Q: The target is the phosphocarrier protein HPr from Entomospira.

Target sequence: MISKTITITSPIGLHSRLAAGFVEQAKRFHSEIKMQRGEIFCNAKEFLKVLKLSVTQDSQVTLWVEGDDEEDALAQLSHYLETLTDQEIPMLDDDEAALLLQNAKKS

Starting minibinder: MSAREREREFHVKMFKSVIKTYKKDPEEAFEALELFPLQDLLYFAKYFIEEYGDDKKLARLKEKLERVIVEKAAQ

Backbone model:
């Protein structure tokens, strides 16, 4: 088992889209991978668990990795966390968003 | 594949994770919906309408999604 602590510098932290990308990367490895923030641990291959850690800017996150590919996994996943970049691509135009909001209010 | 199409696929995967969780543990899925920004939730609502319509098995999930959308829009 090996580990590394990364300080998250992204202004949006490990937000939903970035967390999804991290988890997809983690799933490529055979090793067991845990993500830790403070006293809370989760399986890094479970998207909603990673999201629930609520990793924000300046958080310290520790990766714990154990398995046959543990060194490659730790290197690539820590690199992902150290180089977080996010480009927002709008999924809805303003009219679509307004309609969907109105539909939700009718419920 | 375009950047927009790749981003759409990612959003679909995120919501499918919520649906999969709902089928195992509805309360965990309800808690997870609170973690998404409004923009993601609105897209999930669009995807829900297009892919599931009025599927009764997902009625509670749809209701919760709509409530969280309204709550976040009021902030």
């Amino acid at each position: 088992m090996i580990s590394k602590t990364i300080t998250i510098t992204s202004p949006i932290g490990l937000h939903s889209r970035l967390a999804a990308g991290f988890v997809e990367q983690a799933k490529r490895f055979h090793s067991e991978i845990k993500m830790q923030r403070g006293e809370i641990f989760c399986n890094a291959k479970e998207f909603l668990k990673v999201l629930k850690l609520s990793v924000t800017q300046d958080s310290q996150v520790t990766l714990w990795v154990e398995g046959d590919d543990e060194e490659d996994a730790l290197a690539q996943l820590s690199h992902y966390l150290e180089t977080l970049t996010d480009q927002e691509i709008p999924m809805l135009d303003d009219d679509e968003a307004a309609l969907l909001l109105q539909n939700a209010k009718k419920s | 594949m375009s950047a927009r199409e790749r981003e759409r696929e990612f959003h679909v995967k995120m919501f499918k994770s919520v649906i999969k969780t709902y089928k195992k543990d509805p309360e965990e899925a309800f808690e997870a919906l609170e973690l998404f920004p409004l923009q993601d939730l609105l897209y999930f609502a669009k995807y829900f309408i297009e892919e599931y319509g009025d599927d009764k098995k997902l009625a509670r999930l749809k209701e919760k999604l709509e409530r969280v959308i309204v709550e976040k829009a009021a902030q």

A: All structures and binding effects discussed here are computed, and none has been checked by experiment.

Q: What does H11I do in the binder's first helix?

A: The modelled interface improves. His11 touches only the target's Met91, while isoleucine reaches Arg17 as well. The binder's Asp40 also gains a salt bridge to Arg17, though its Arg8 and Phe10 lose some contacts. A branched hydrocarbon probably suits methionine and the nonpolar stem of arginine. H11I enters the parent sequence, the best design so far.

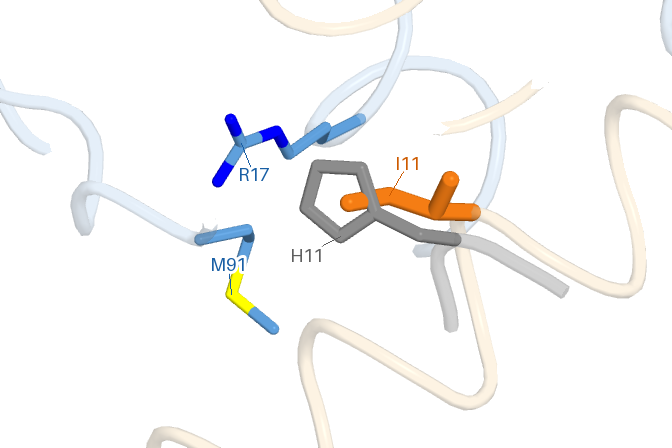
H11I beside target Arg17 and Met91, with the old side chain gray, the new one orange and target residues blue. Dashes in these pictures mark polar contacts in a single prediction; the text follows the consensus of the predictions, so the two can differ.

Q: What about E7L, one turn earlier?

A: It is expected to hurt. Glu7 forms a salt bridge with the target's Arg17 and rests against Ile89 and Met91. Leucine touches all three but offers the arginine no polar partner, which is the likely cost. Glu7 stays.

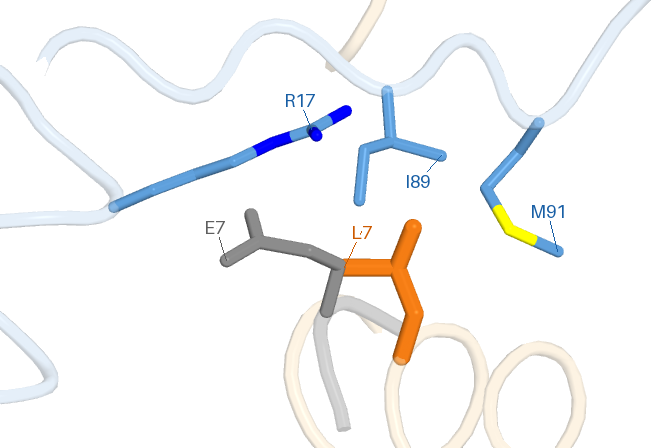
E7L with target Arg17, Ile89 and Met91.

Q: And E7Q+L38F?

A: This candidate comes out ahead in the prediction. Gln7 trades the salt bridge for hydrogen bonds to the target's Arg17 and the backbone of Gln87 and Ile89, since its amide can both donate and accept. In the third helix, Phe38 reaches target Leu101, which Leu38 does not steadily touch, while the binder's Leu42 loses that contact. The credit cannot be divided, and both changes join the parent sequence.

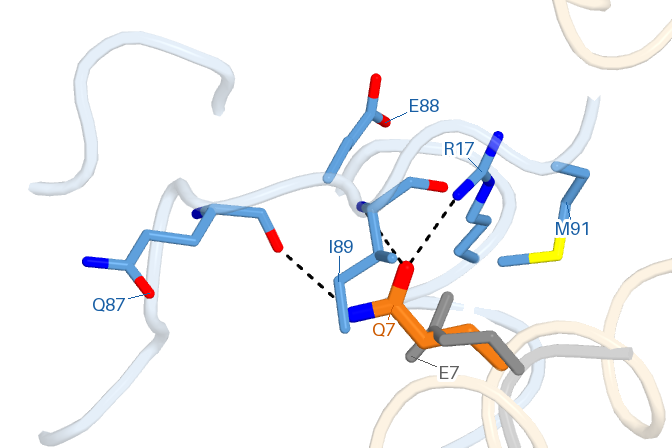
E7Q with target Arg17, Gln87, Glu88, Ile89 and Met91.

Q: How does E66D fare in the fourth helix?

A: The prediction is essentially unchanged. The shorter acid still touches the target's Ala104 and hydrogen-bonds to Ser107, so either length appears to serve, although the binder's Phe38 slips off Leu101. The parent sequence keeps Glu66.

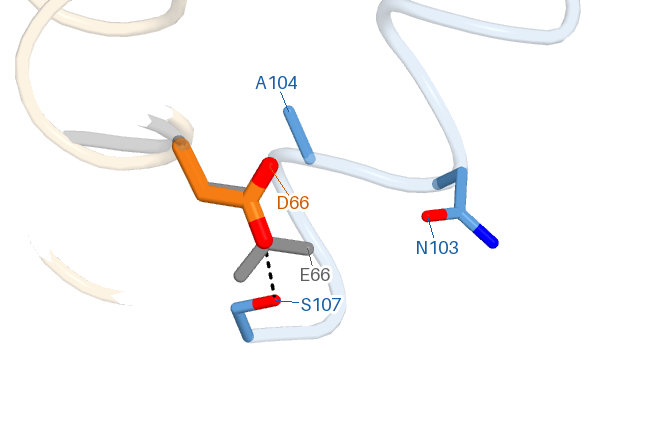
E66D with target Asn103, Ala104 and Ser107.

Q: What happens with V70G in the same helix?

A: The modelled interface deteriorates. Val70 lies against the target's Ala104 and Lys105, and glycine holds neither. The binder's Leu42 regains Leu101, apparently too little to compensate. Glycine may also loosen the helix, and Val70 is retained.

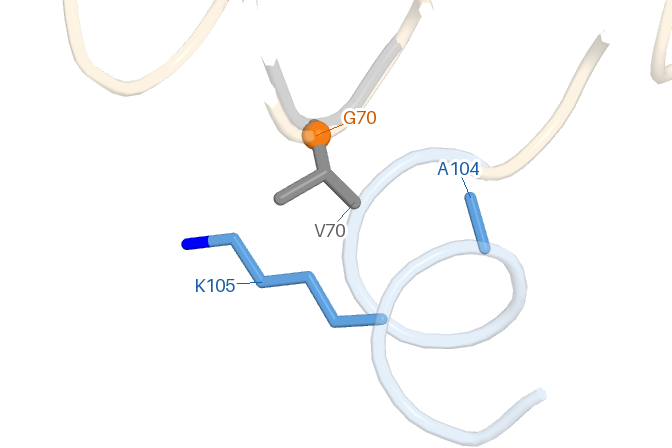
V70G with target Ala104 and Lys105.

Q: What is the effect of Q7M+Q39R?

A: The pair comes out behind in the prediction. Met7 touches the target's Arg17, Ile89 and Met91 but lacks glutamine's hydrogen bonds. Arg39, in the third helix, adds a salt bridge to target Asp94 and a hydrogen bond to the Leu92 backbone, where Gln39 has no steady contact. The result echoes E7L and suggests that position 7 needs a polar group, though neither change is isolated. Neither is kept.

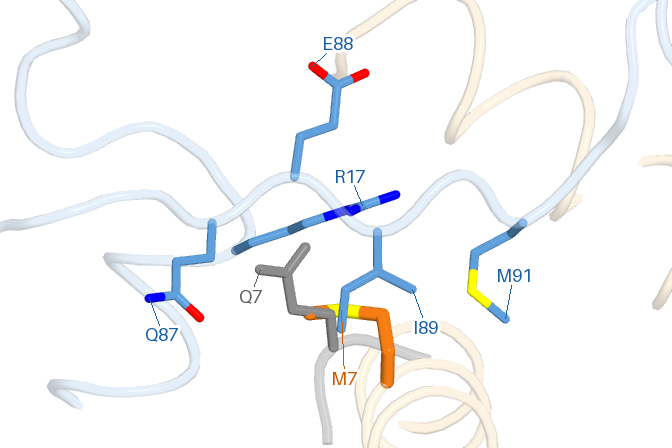
Q7M with target Arg17, Gln87, Glu88, Ile89 and Met91.

Q: What does V70P do?

A: It is expected to hurt. Proline preserves valine's contacts with the target's Ala104 and Lys105, and the binder's Ile69 gains Leu101, so the contacts do not explain the result. Like glycine, proline is poorly suited to a helix, which could account for both outcomes. Valine remains.

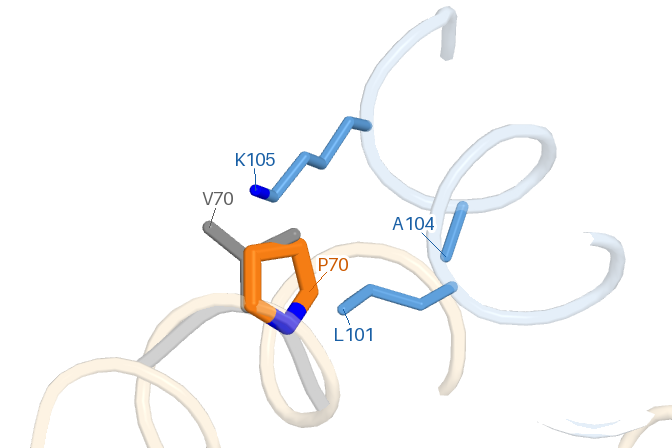
V70P with target Leu101, Ala104 and Lys105.

Q: And F36E, in the loop between the second and third helices?

A: It falls far behind in the prediction. Phe36 nestles against the target's Ser16, Phe47 and Leu51, whereas with glutamate the binder cannot be placed reliably, so its new contacts are unknown. Putting a charge in place of a ring on this largely hydrophobic patch is probably very costly. Phe36 stays.

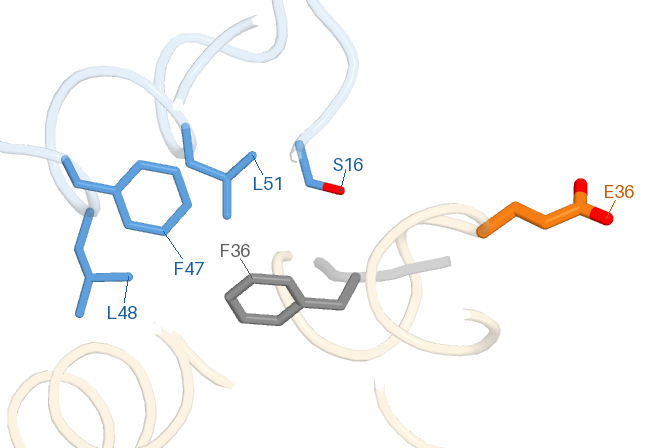
F36E laid onto the earlier design's pose, with target Ser16, Phe47, Leu48 and Leu51.

Q: What about T21M, late in the first helix?

A: It makes no clear difference to the modelled interface. Threonine and methionine both touch the target's Leu48, and the longer side chain finds no additional partner. The parent sequence keeps Thr21.

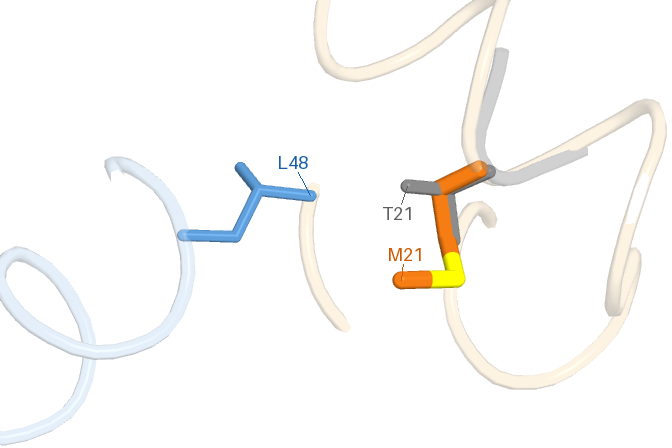
T21M with target Leu48.

Q: How does K13R fare in that helix?

A: The modelled interface deteriorates. Arginine keeps lysine's salt bridge with the target's Glu24, but the binder's Gln7 loses its backbone hydrogen bonds to Gln87 and Ile89, and its Phe10 leaves Ala20. The bulkier group may shift how the helix sits, so preserving charge seems insufficient. Lys13 is retained.

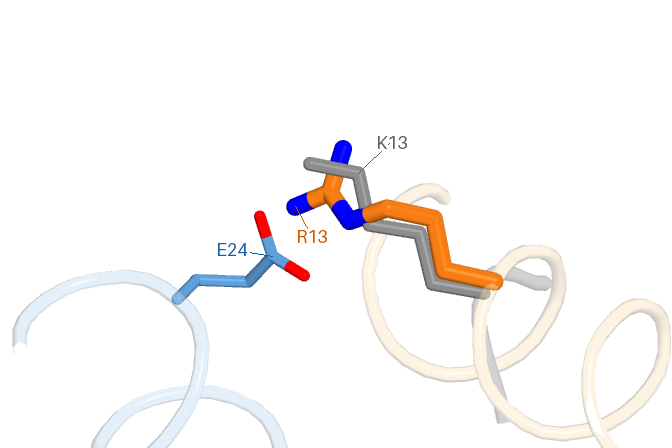
K13R with target Glu24.

Q: What follows from Y43L in the third helix?

A: This candidate is expected to hurt badly. Leucine still touches the target's Met91 and Leu92, as tyrosine does. However, the binder's Arg4 loses Ile89, its Gln7 loses both backbone hydrogen bonds, and its Asp40 ends up near the like-charged target Glu88. The large ring may hold this target loop where other binder residues can engage it. Tyr43 stays.

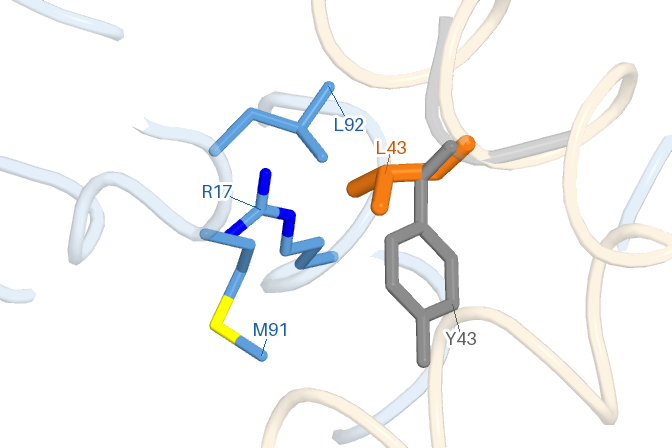
Y43L with target Arg17, Met91 and Leu92.

Q: And F10L in the first helix?

A: It is expected to help. Phe10 lies against the target's Ala20, Gly21 and Glu24, while leucine touches only the first two. A smaller side chain may sit more comfortably on this flat stretch of helix without crowding the acid, though the contacts alone do not establish why. F10L joins the parent sequence.

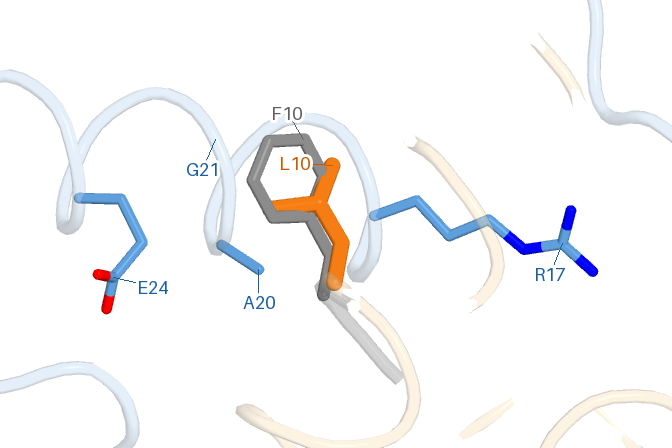
F10L with target Arg17, Ala20, Gly21 and Glu24.

Q: What does F36M do?

A: It comes out behind in the prediction. Methionine keeps the target's Phe47 and Leu51 but loses Ser16. The binder's Leu42 also leaves Leu92, while its Glu31 gains a salt bridge to Lys52. The setback is smaller than with glutamate, suggesting that hydrophobicity matters here and a broad ring fits best. Phe36 remains.

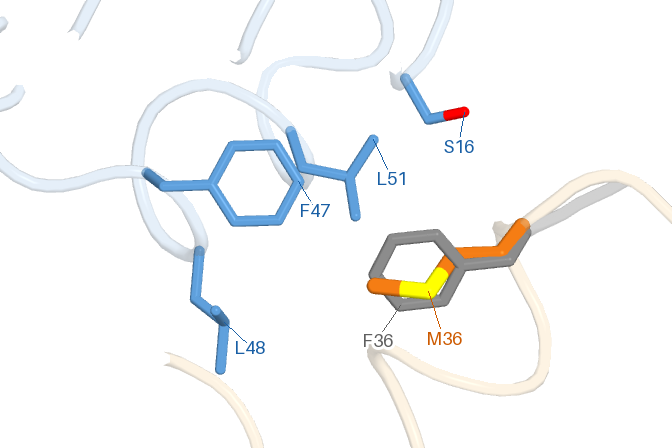
F36M with target Ser16, Phe47, Leu48 and Leu51.

Q: What about P37T+Q39E, just after that position?

A: The pair is level with the parent sequence in the prediction. Thr37 touches the target's His15, as proline does. Gln39 only grazes target Leu92, and Glu39 merely brushes Arg17, Pro90 and Leu92, without a steady salt bridge. Neither change is adopted.

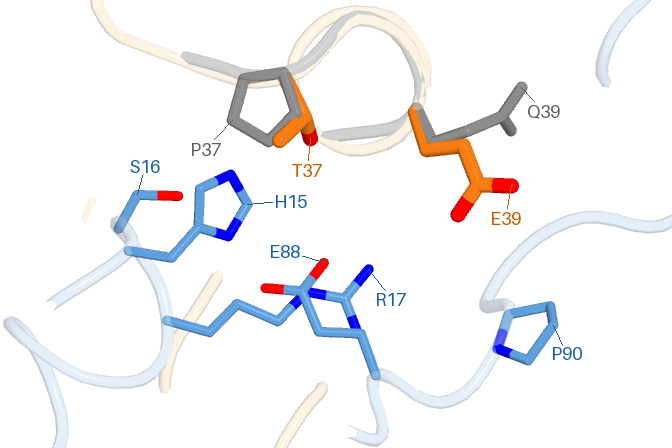
P37T+Q39E with target His15, Ser16, Arg17, Glu88 and Pro90.

Q: How does A32E fare in the second helix?

A: The modelled interface deteriorates. Glutamate still meets the target's Leu48, but sets a charge against a hydrophobic side chain that alanine probably suits better. The binder's Ser17 replaces its Thr21 in touching Leu48, and its Glu28 loses the salt bridge to target Lys49. Ala32 stays.

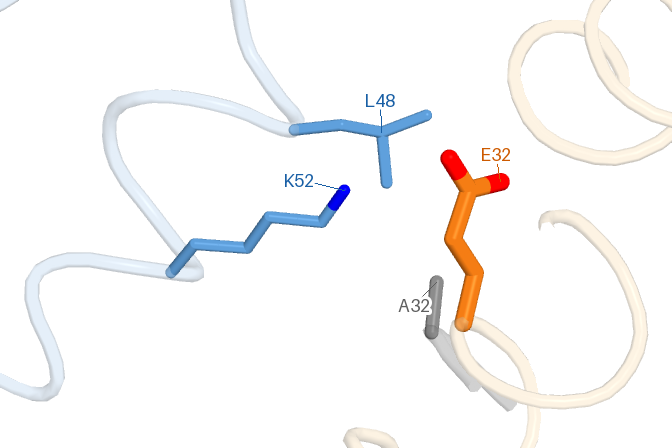
A32E with target Leu48 and Lys52.

Q: What happens with F38Y?

A: It is expected to be about neutral. In the current parent sequence Phe38 only skims the target's Leu101, and tyrosine does the same, with no target partner for its hydroxyl. Phe38 is kept.

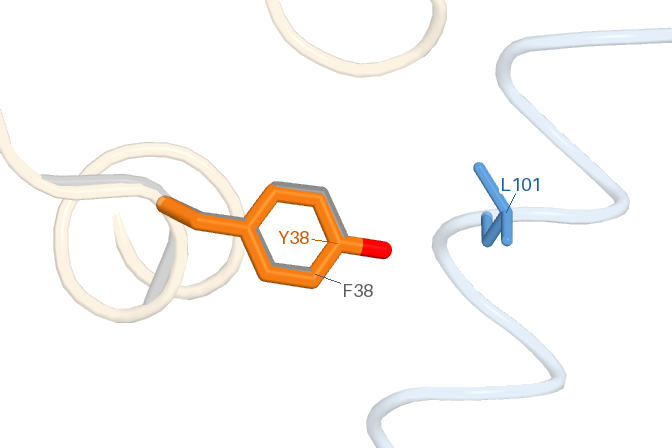
F38Y with target Leu101.

Q: And R4G, near the start of the first helix?

A: It comes out behind in the prediction. Arg4 lies along the target's Ile89 and Met91 and hydrogen-bonds to the backbone of Pro90 and Met91. Glycine loses those bonds and makes only faint contact, probably leaving the loop less secure. Arg4 is retained.

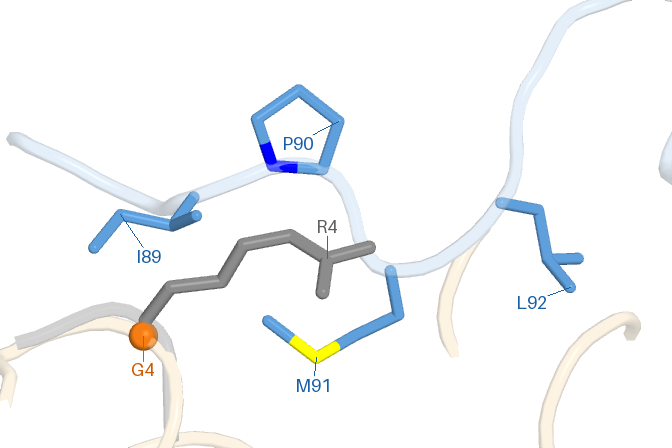
R4G with target Ile89, Pro90, Met91 and Leu92.

Q: What does P37T do alone?

A: The modelled interface neither improves nor deteriorates appreciably. Threonine again preserves the contact with the target's His15, so proline's rigid ring seems dispensable here. This also suggests that Q39E has little effect in the earlier pair. Pro37 stays.

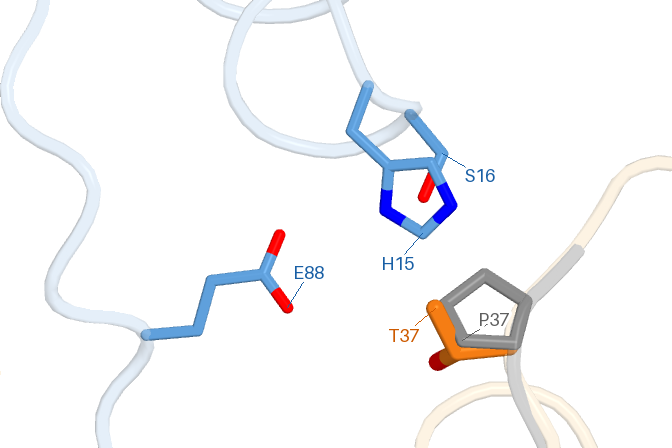
P37T with target His15, Ser16 and Glu88.

Q: Which design is best overall?

A: The one carrying E7Q+F10L+H11I+L38F, which comes out far ahead of the start and has a confidently predicted interface.

Final sequence: MSARERQRELIVKMFKSVIKTYKKDPEEAFEALELFPFQDLLYFAKYFIEEYGDDKKLARLKEKLERVIVEKAAQ

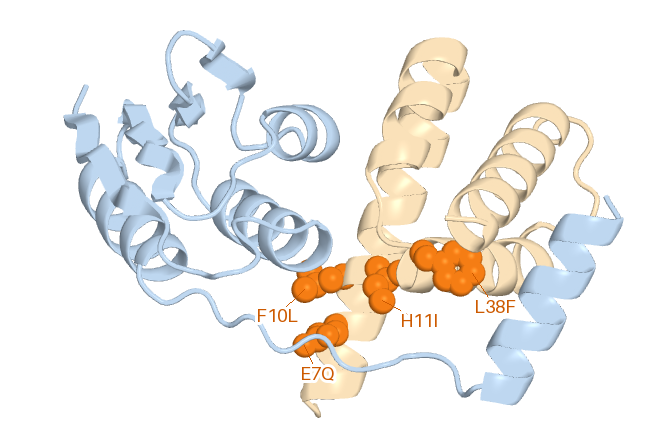
The final complex, with the target pale blue, the binder pale orange and side chains that differ from the start as orange spheres.

Q: What does this target want from a binder?

A: The predictions favor two aromatic anchors: binder Phe36 against target Phe47 and Leu51, and binder Tyr43 against target Met91 and Leu92. Along the same target loop, they favor side chains that hydrogen-bond to the backbone, as the binder's Arg4 and Gln7 do.

Moderately sized aliphatic residues suit binder positions 10, facing target Ala20 and Gly21, and 11, facing Arg17 and Met91. Lysine is preferred at binder position 13 opposite Glu24, alanine at 32 against Leu48, and valine at 70 against Ala104 and Lys105. Binder positions 21, 37, 38, 39 and 66 tolerate some substitution without a predicted gain.

The predictions argue against acids at binder positions 32 and 36, a purely nonpolar residue at 7, glycine at 4, glycine or proline at 70, and giving up either aromatic anchor.